# Mutating a minibinder against a Bacillota pseudouridine synthase

Target pseudouridine synthase: MGKIRLDKCLADMGLGTRSEVKKLLKTKQVTVNGETVTKPELKVDPDTDEILSSGEKVAYEDFEYYMLNKPQGVVSATEDNRDKTVLDCIPSRKRKDLFPVGRLDKDTEGLLLITNDGDLAHRLLSPKKHVDKTYFVRLRDELTEEDCKKLCEGVDIGEKNPTLPAVVTKTKEESRQCCITIREGKFHQVKRMFAAVDNEVVYLKRLSMGSLILDKTLEPGQYRKLSGEEIERLKNNA

Starting binder: HNENEVRIKNVDVMKNGKLVQKIKVVKIGYISTAYADGIPILKERVSDSETREMNFMLHLTLLMVKIIKLREALQ

The predicted pose of the binder on its target:
């Protein structure tokens, strides 16, 4: 990590806009390695320099990685005029440049990766990579063996090509639900797939994406940072 | 005997329109064990909640996706 401007460091870490940070520095409440600093252009090394604001350590992070159990009613966007966004679910976030990796529909629950790592996001979302996504699905109607066969082979959902082959796991005893693994991410794909067999998804939850698995301890709306191991697995397999 | 109740579920794993694996899930008390061809492949503590059973099915599904990929890679 190279040296960066102090005002950028503080702004990136959520202490205010660049203008607000410049005003903050004038209050003489910021120290770098124990010395009060008022110059916004001072170059600091966030990896080695100790930066305090009002006695509280400012920890600079280039990249953040959050796992969110996205609740229903929240849109997968960085901002929205009417609806709560997935970023609103992460009040402890420090970076201002976070975005959701992919989208889950407003009424869909489950695993959503939120990061500012654009290279990772691009690789995970690449159609050429065919990253596996596994969903739990609850249905309006019983899922027949015939319709299950059609879903697994591929169905016409109104796109140029039929859906790619999928994997379905279901029990005979719970005929109105299944797990489905798909290898693409077309708009509303899972819902459109079941609609193509004259059924309706009544509950949808994404449980995994690639190597990333939704932490079972997270309730809807809860989140956590990814572990280093989770980050490395995503980077190595993307 | 509710605390020693045995429940059995039959799981079908489908790919490319074909049944590729039958799995028997045996739950005794709070322990669920999934068997493929009589061999235990997954064993977990699963409470009597829809969320915990969903997680077991997820883990089983992910394991089966991995196994299917390995089988295909060896051909």
């Amino acid at each position: 990590m190279g040296k960066i401007r102090l005002d950028k460091c503080l702004a990136d870490m959520g202490l205010g806009t660049r203008s607000e940070v410049k005003k903050l520095l004038k209050t003489k409440q910021v120290t770098v390695n124990g010395e009060t600093v008022t110059k916004p252009e001072l170059k600091v090394d966030p990896d080695t320099d100790e930066i305090l604001s009002s006695g509280e350590k400012v920890a600079y992070e280039d990249f953040e990685y959050y796992m969110l159990n996205k609740p229903q009613g929240v849109v997968s966007a960085t901002e929205d005029n009417r609806d709560k966004t997935v970023l609103d679910c992460i009040p402890s976030r420090k970076r201002k440049d976070l975005f959701p990796v992919g989208r889950l529909d407003k009424d869909t629950e489950g695993l959503l990766l939120i990061t500012n790592d654009g290279d990772l996001a691009h690789r995970l979302l690449s159609p050429k990579k065919h990253v596996d996504k596994t969903y739990f699905v609850r249905l309006r109607d019983e899922l027949t063996e015939e319709d299950c066969k059609k879903l697994c082979e591929g169905v016409d959902i109104g796109e140029k090509n039929p859906t790619l082959p999928a994997v379905v796991t279901k029990t005979k005893e719970e005929s109105r639900q299944c797990c489905i693994t798909i290898r693409e991410g077309k708009f509303h794909q899972v819902k459109r797939m079941f609609a193509a067999v004259d059924n309706e998804v009544v509950y949808l939850k994404r449980l995994s994406m690639g190597s990333l698995i939704l932490d079972k301890t997270l309730e809807p709306g809860q989140y956590r940072k990814l572990s280093g191991e989770e980050i490395e697995r995503l980077k190595n397999n993307a | 005997h509710n605390e020693n109740e045995v429940r059995i579920k039959n799981v079908d794993v489908m790919k490319n329109g074909k049944l590729v694996q039958k799995i028997k899930v045996v739950k005794i008390g709070y322990i669920s064990t999934a068997y493929a061809d009589g061999i235990p492949i997954l064993k977990e503590r699963v409470s009597d909640s829809e969320t915990r059973e969903m997680n077991f099915m997820l883990h089983l599904t992910l394991l089966m996706v991995k196994i299917i990929k390995l089988r295909e890679a060896l051909q």

All structures and binding outcomes here are computed predictions, not measurements.

## I to L at position 8

How does I to L at position 8 affect the bound state? Its predicted stability is about the same. On the binder's first strand, either side chain only grazes target E173, so there is probably little to gain or lose. The starting design remains the incumbent, the best so far.

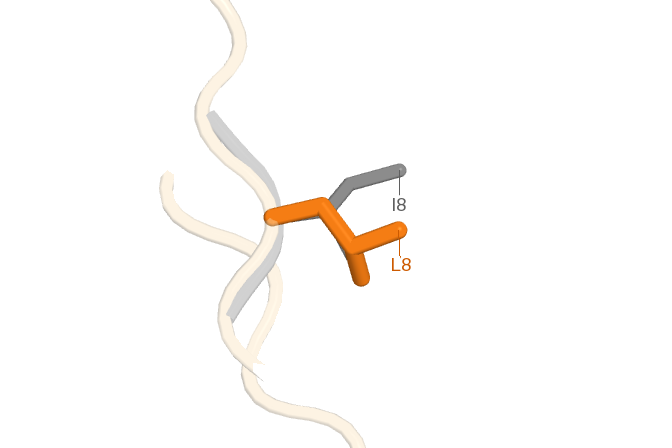
I to L at position 8, with the old side chain gray and the new orange; target residues, blue elsewhere, are too distant to draw. Each close-up shows one of several predicted models, with close polar atoms joined by dashes; the text goes by what most predictions agree on, which may be fewer bonds.

## M to N at position 54

Does M to N at position 54 enhance affinity over the incumbent? No, predicted affinity is diminished. M54, on the binder's first helix, rests against target F136 and L207, whereas the variant cannot be placed reliably. A short, polar amide probably suits these hydrophobic neighbours poorly.

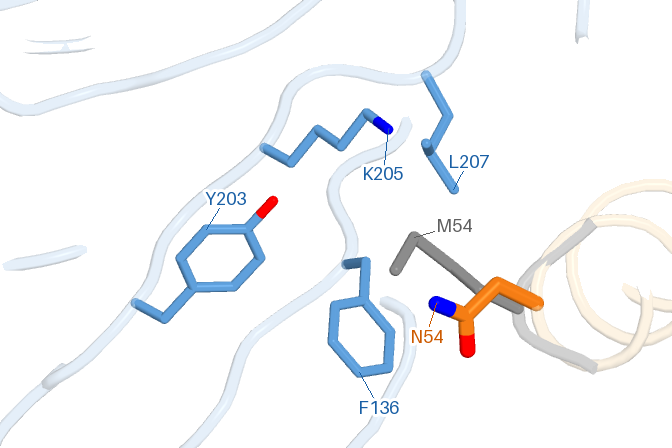
M to N at position 54, with target F136, Y203, K205 and L207.

## N to Q at position 10

Would N to Q at position 10 disrupt binding? No, modelled binding looks undisturbed. The binder's N10 makes backbone hydrogen bonds with target K172 and E173, while glutamine only skims K170 through E173. The contacts do not explain why losing those bonds costs so little. N10 stays.

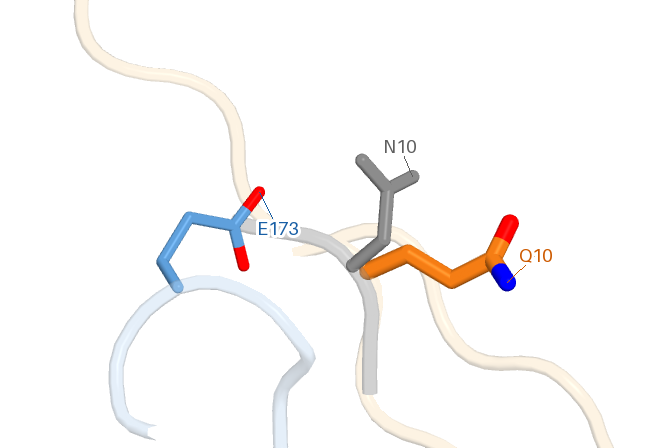
N to Q at position 10, with target E173.

## K to N at position 9

How does K to N at position 9 change binding? It leaves predicted binding much as it is. The binder's strand gives up a salt bridge to target E174, and asparagine merely brushes E173. That bridge seems dispensable, but with nothing gained, the incumbent stands.

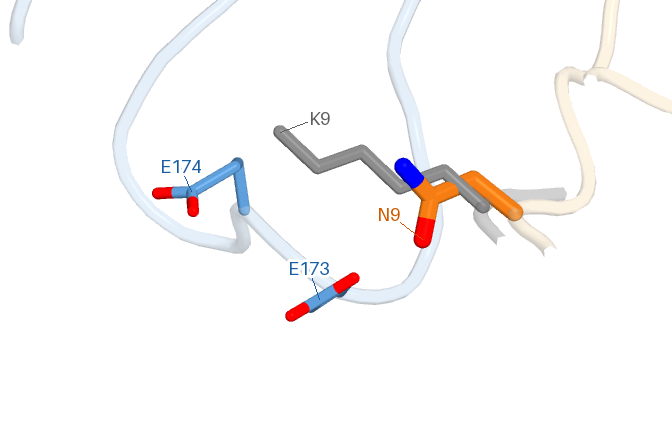
K to N at position 9, with target E173 and E174.

## V to T at position 65

Does V to T at position 65 strengthen binding? No, computed binding gets weaker. The binder's helix sets V65 against target V167 and T181; with threonine, its placement becomes uncertain. Threonine keeps the shape but trades a methyl for a hydroxyl, which suggests this spot needs a nonpolar surface.

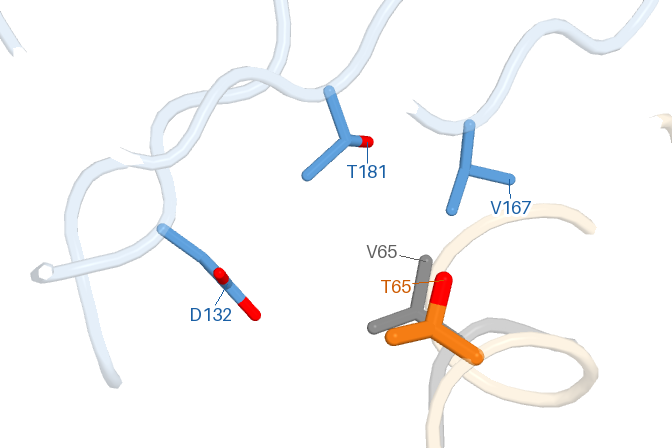
V to T at position 65, with target D132, V167 and T181.

## L to A at position 58

What does L to A at position 58 do to the bound state? It is predicted to be about as stable. Leucine on the binder's helix contacts target T134 and L207, and alanine keeps only L207. Binder M54 and T61 pick up target Y203 and T134 respectively, which may compensate. The incumbent keeps L58.

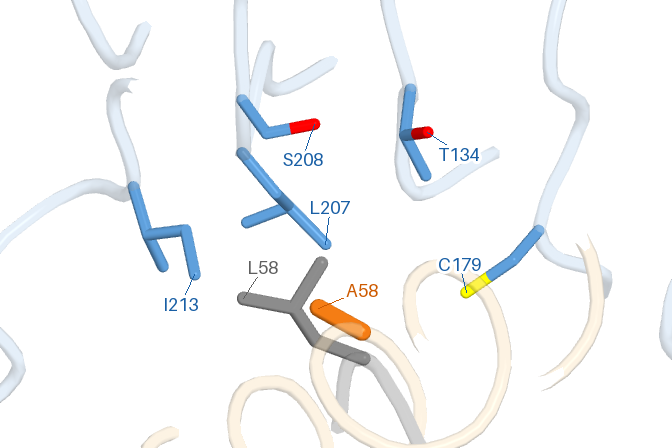
L to A at position 58, with target T134, C179, L207, S208 and I213.

## M to F at position 14

Does the variant with M to F at position 14 show enhanced affinity? Yes, predicted affinity is greatly enhanced. Methionine on the binder's strand lies against target C148. Phenylalanine reaches E145, C148, K149 and C152 along a target helix, plus V168 on a strand, and keeps the backbone hydrogen bond to V168. Binder residues 9 to 11 also gain contacts with target T171 and K172.

The broad, rigid ring probably fills the space between helix and strand better than flexible methionine. This variant becomes the incumbent.

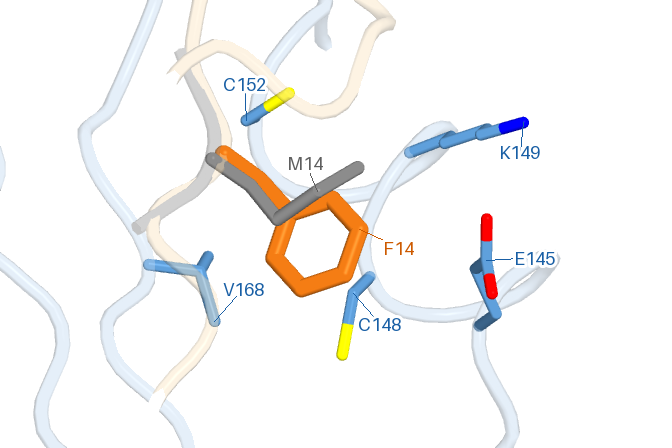
M to F at position 14, with target E145, C148, K149, C152 and V168.

## F to K at position 14

Would F to K at position 14 disrupt binding? Yes, predicted binding is severely disrupted. Without the ring against the target's helix and V168, no dependable bound arrangement emerges. Lysine could in principle pair with target E145, but the site appears to need nonpolar bulk, and burying a charge is costly.

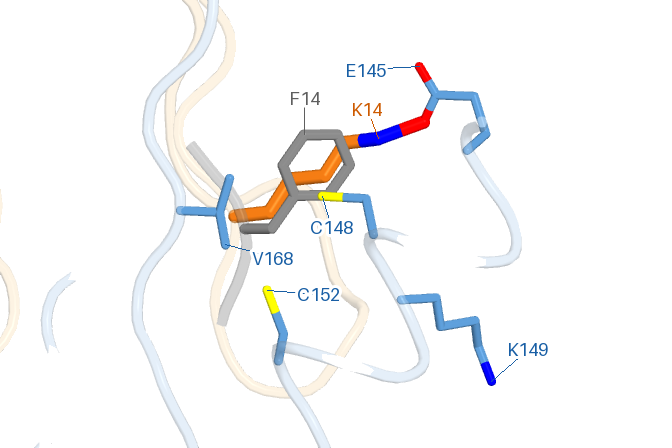
F to K at position 14, with target E145, C148, K149, C152 and V168.

## L to F at position 58

How does L to F at position 58 change binding? It sharply erodes modelled binding. The ring keeps leucine's contacts with target T134 and L207 and adds S208 and I213. Elsewhere, binder K9 and V11 lose target T171, and binder K22 nears the like charge of target K172. Since alanine is tolerated here, excess bulk may be shifting the binder.

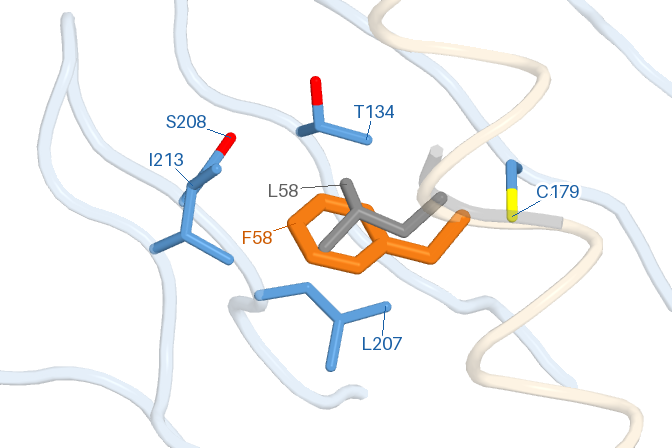
L to F at position 58, with target T134, C179, L207, S208 and I213.

## K to R at position 69

Does K to R at position 69 strengthen binding? No, it is predicted to get far weaker. Both residues form a salt bridge from the binder's helix to target D132, but arginine also approaches target R183, and binder K22 again nears target K172. Repulsion between positive charges is a plausible cause.

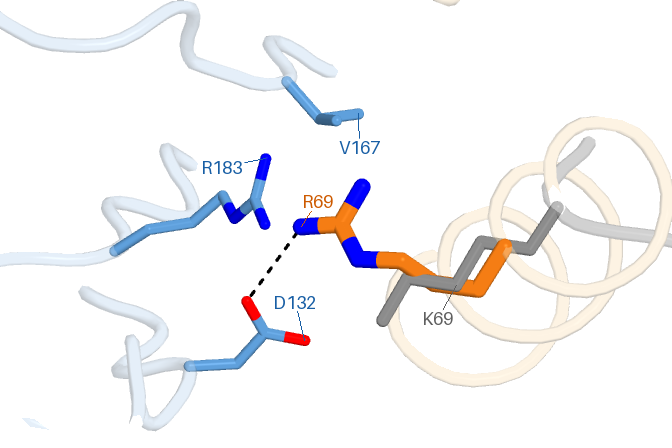
K to R at position 69, with target D132, V167 and R183.

## K to R at position 9

How would you characterise the impact of K to R at position 9? The modelled bound state is stabilised. Arginine, like lysine in the incumbent, leans on target T171 and forms a salt bridge with E174, so the contacts do not explain the gain. R9 joins F14 in the new incumbent.

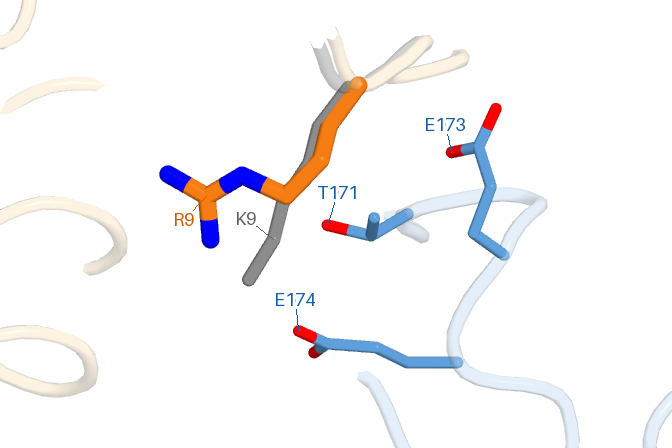
K to R at position 9, with target T171, E173 and E174.

## M to I at position 54

Does M to I at position 54 enhance affinity? No, computed affinity is diminished. The incumbent's methionine touches target F136, K205 and L207, and isoleucine loses K205. With asparagine also faring worse, this position seems to need reach as well as hydrophobicity.

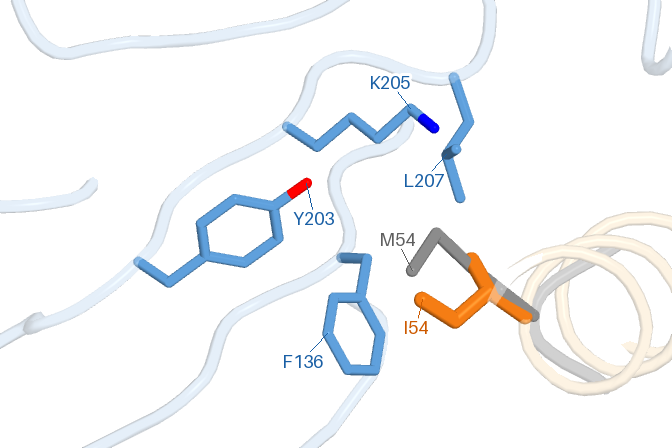
M to I at position 54, with target F136, Y203, K205 and L207.

## D to K at position 12

Would D to K at position 12 disrupt binding? Yes, the predicted disruption is large. The mutation turns a like-charge pairing with target E145 into a salt bridge and keeps the backbone hydrogen bond to K170. However, binder positions 10 and 12 stop packing against target K172, and binder R9 loses its bridge to target E174. These losses along the strand may together outweigh the new attraction.

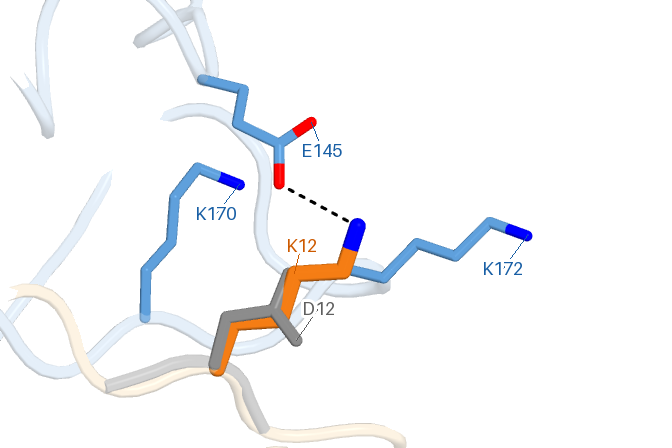
D to K at position 12, with target E145, K170 and K172.

## K to I at position 69

What does K to I at position 69 do to binding? It greatly erodes predicted binding. Isoleucine hardly reaches target D132 and cannot replace the salt bridge. Taken with the arginine variant, this suggests a need for a positive charge that meets D132 while avoiding target R183.

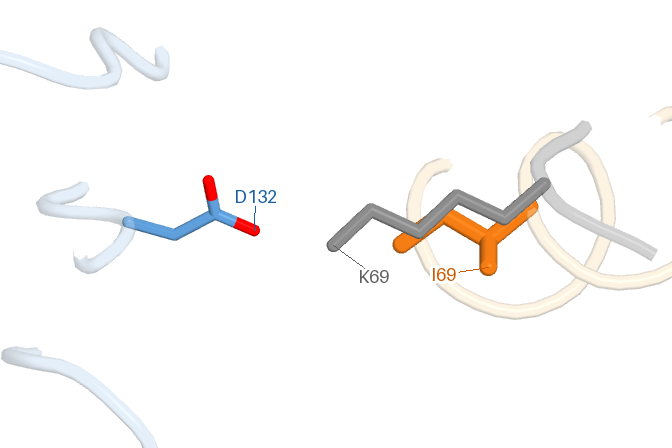
K to I at position 69, with target D132.

## T to M at position 61

Does T to M at position 61 strengthen binding? No, modelled binding gets much weaker. Threonine on the binder's helix nestles against target T169 and hydrogen bonds to it. Methionine touches target F136, T169 and C179 but loses the bond, and the binder sits differently. The longer side chain probably does not fit the original arrangement.

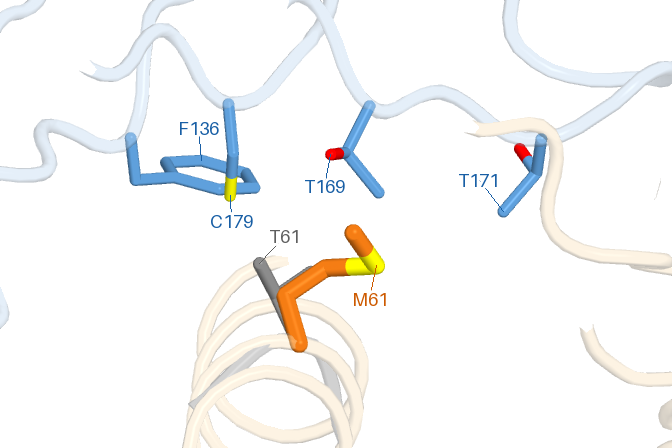
T to M at position 61, with the old binder laid onto the new pose, beside target F136, T169, T171 and C179.

## K to A at position 15

How does K to A at position 15 affect the bound state? It is predicted to be stabilised. Lysine on the binder's strand lies against target V167, while alanine only skims C152, A166 and V167. Binder I68 now meets V167, so trimming the strand's side chain may let the helix settle closer. A15 is carried forward.

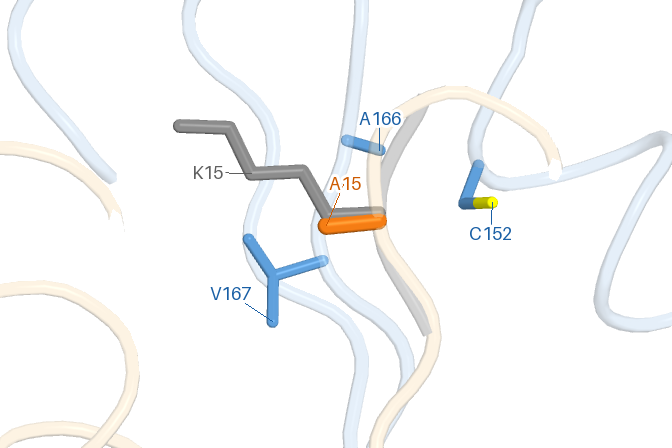
K to A at position 15, with target C152, A166 and V167.

## V to I at position 65

Does V to I at position 65 enhance affinity over the incumbent? No, predicted affinity is comparable. Both side chains contact target V167 and T181. The extra carbon seems tolerated, although binder T61 and I68 lose their packing against target T169 and V167 respectively. V65 stays.

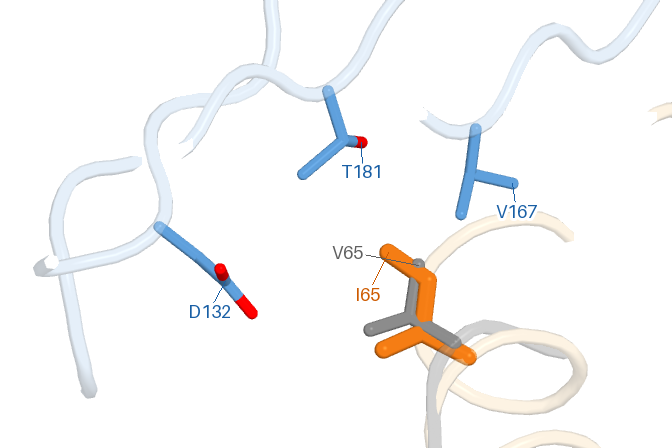
V to I at position 65, with target D132, V167 and T181.

## What this target wants from a binder

The best design carries M to F at position 14, K to R at position 9 and K to A at position 15, and is predicted to bind far better than the start.

Its sequence: HNENEVRIRNVDVFANGKLVQKIKVVKIGYISTAYADGIPILKERVSDSETREMNFMLHLTLLMVKIIKLREALQ

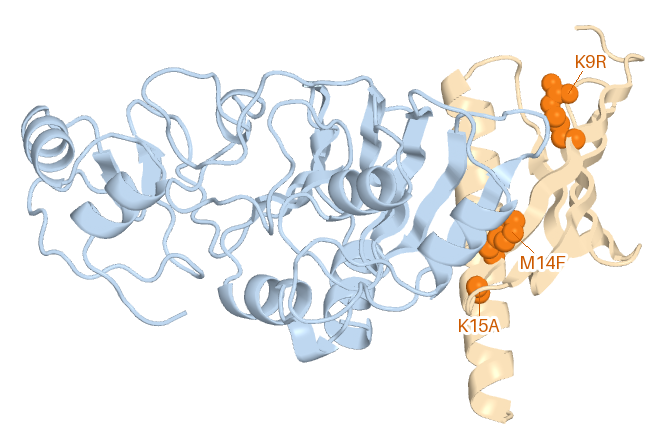
The final complex, with the target pale blue, the binder pale orange and side chains that differ from the start as orange spheres.

The predictions favour a binder strand whose backbone pairs with target V168, K170 and K172. The largest gain comes from an aromatic ring at binder position 14, against the target helix around C148. Arginine at 9 and a small residue at 15 help further, and aspartate beats lysine at 12 despite the acidic target residue nearby.

On the binder's helix, they favour a long hydrophobic side chain at 54, a small hydrogen-bonding one at 61, valine or isoleucine at 65, and lysine at 69 facing target D132. Position 58 accepts leucine or alanine.

They disfavour lysine at binder position 14, polar replacements at 54 and 65, added bulk at 58 and 61, and arginine or isoleucine at 69. An extra contact or salt bridge is no guarantee of better predicted binding, so judge each mutation by the whole interface.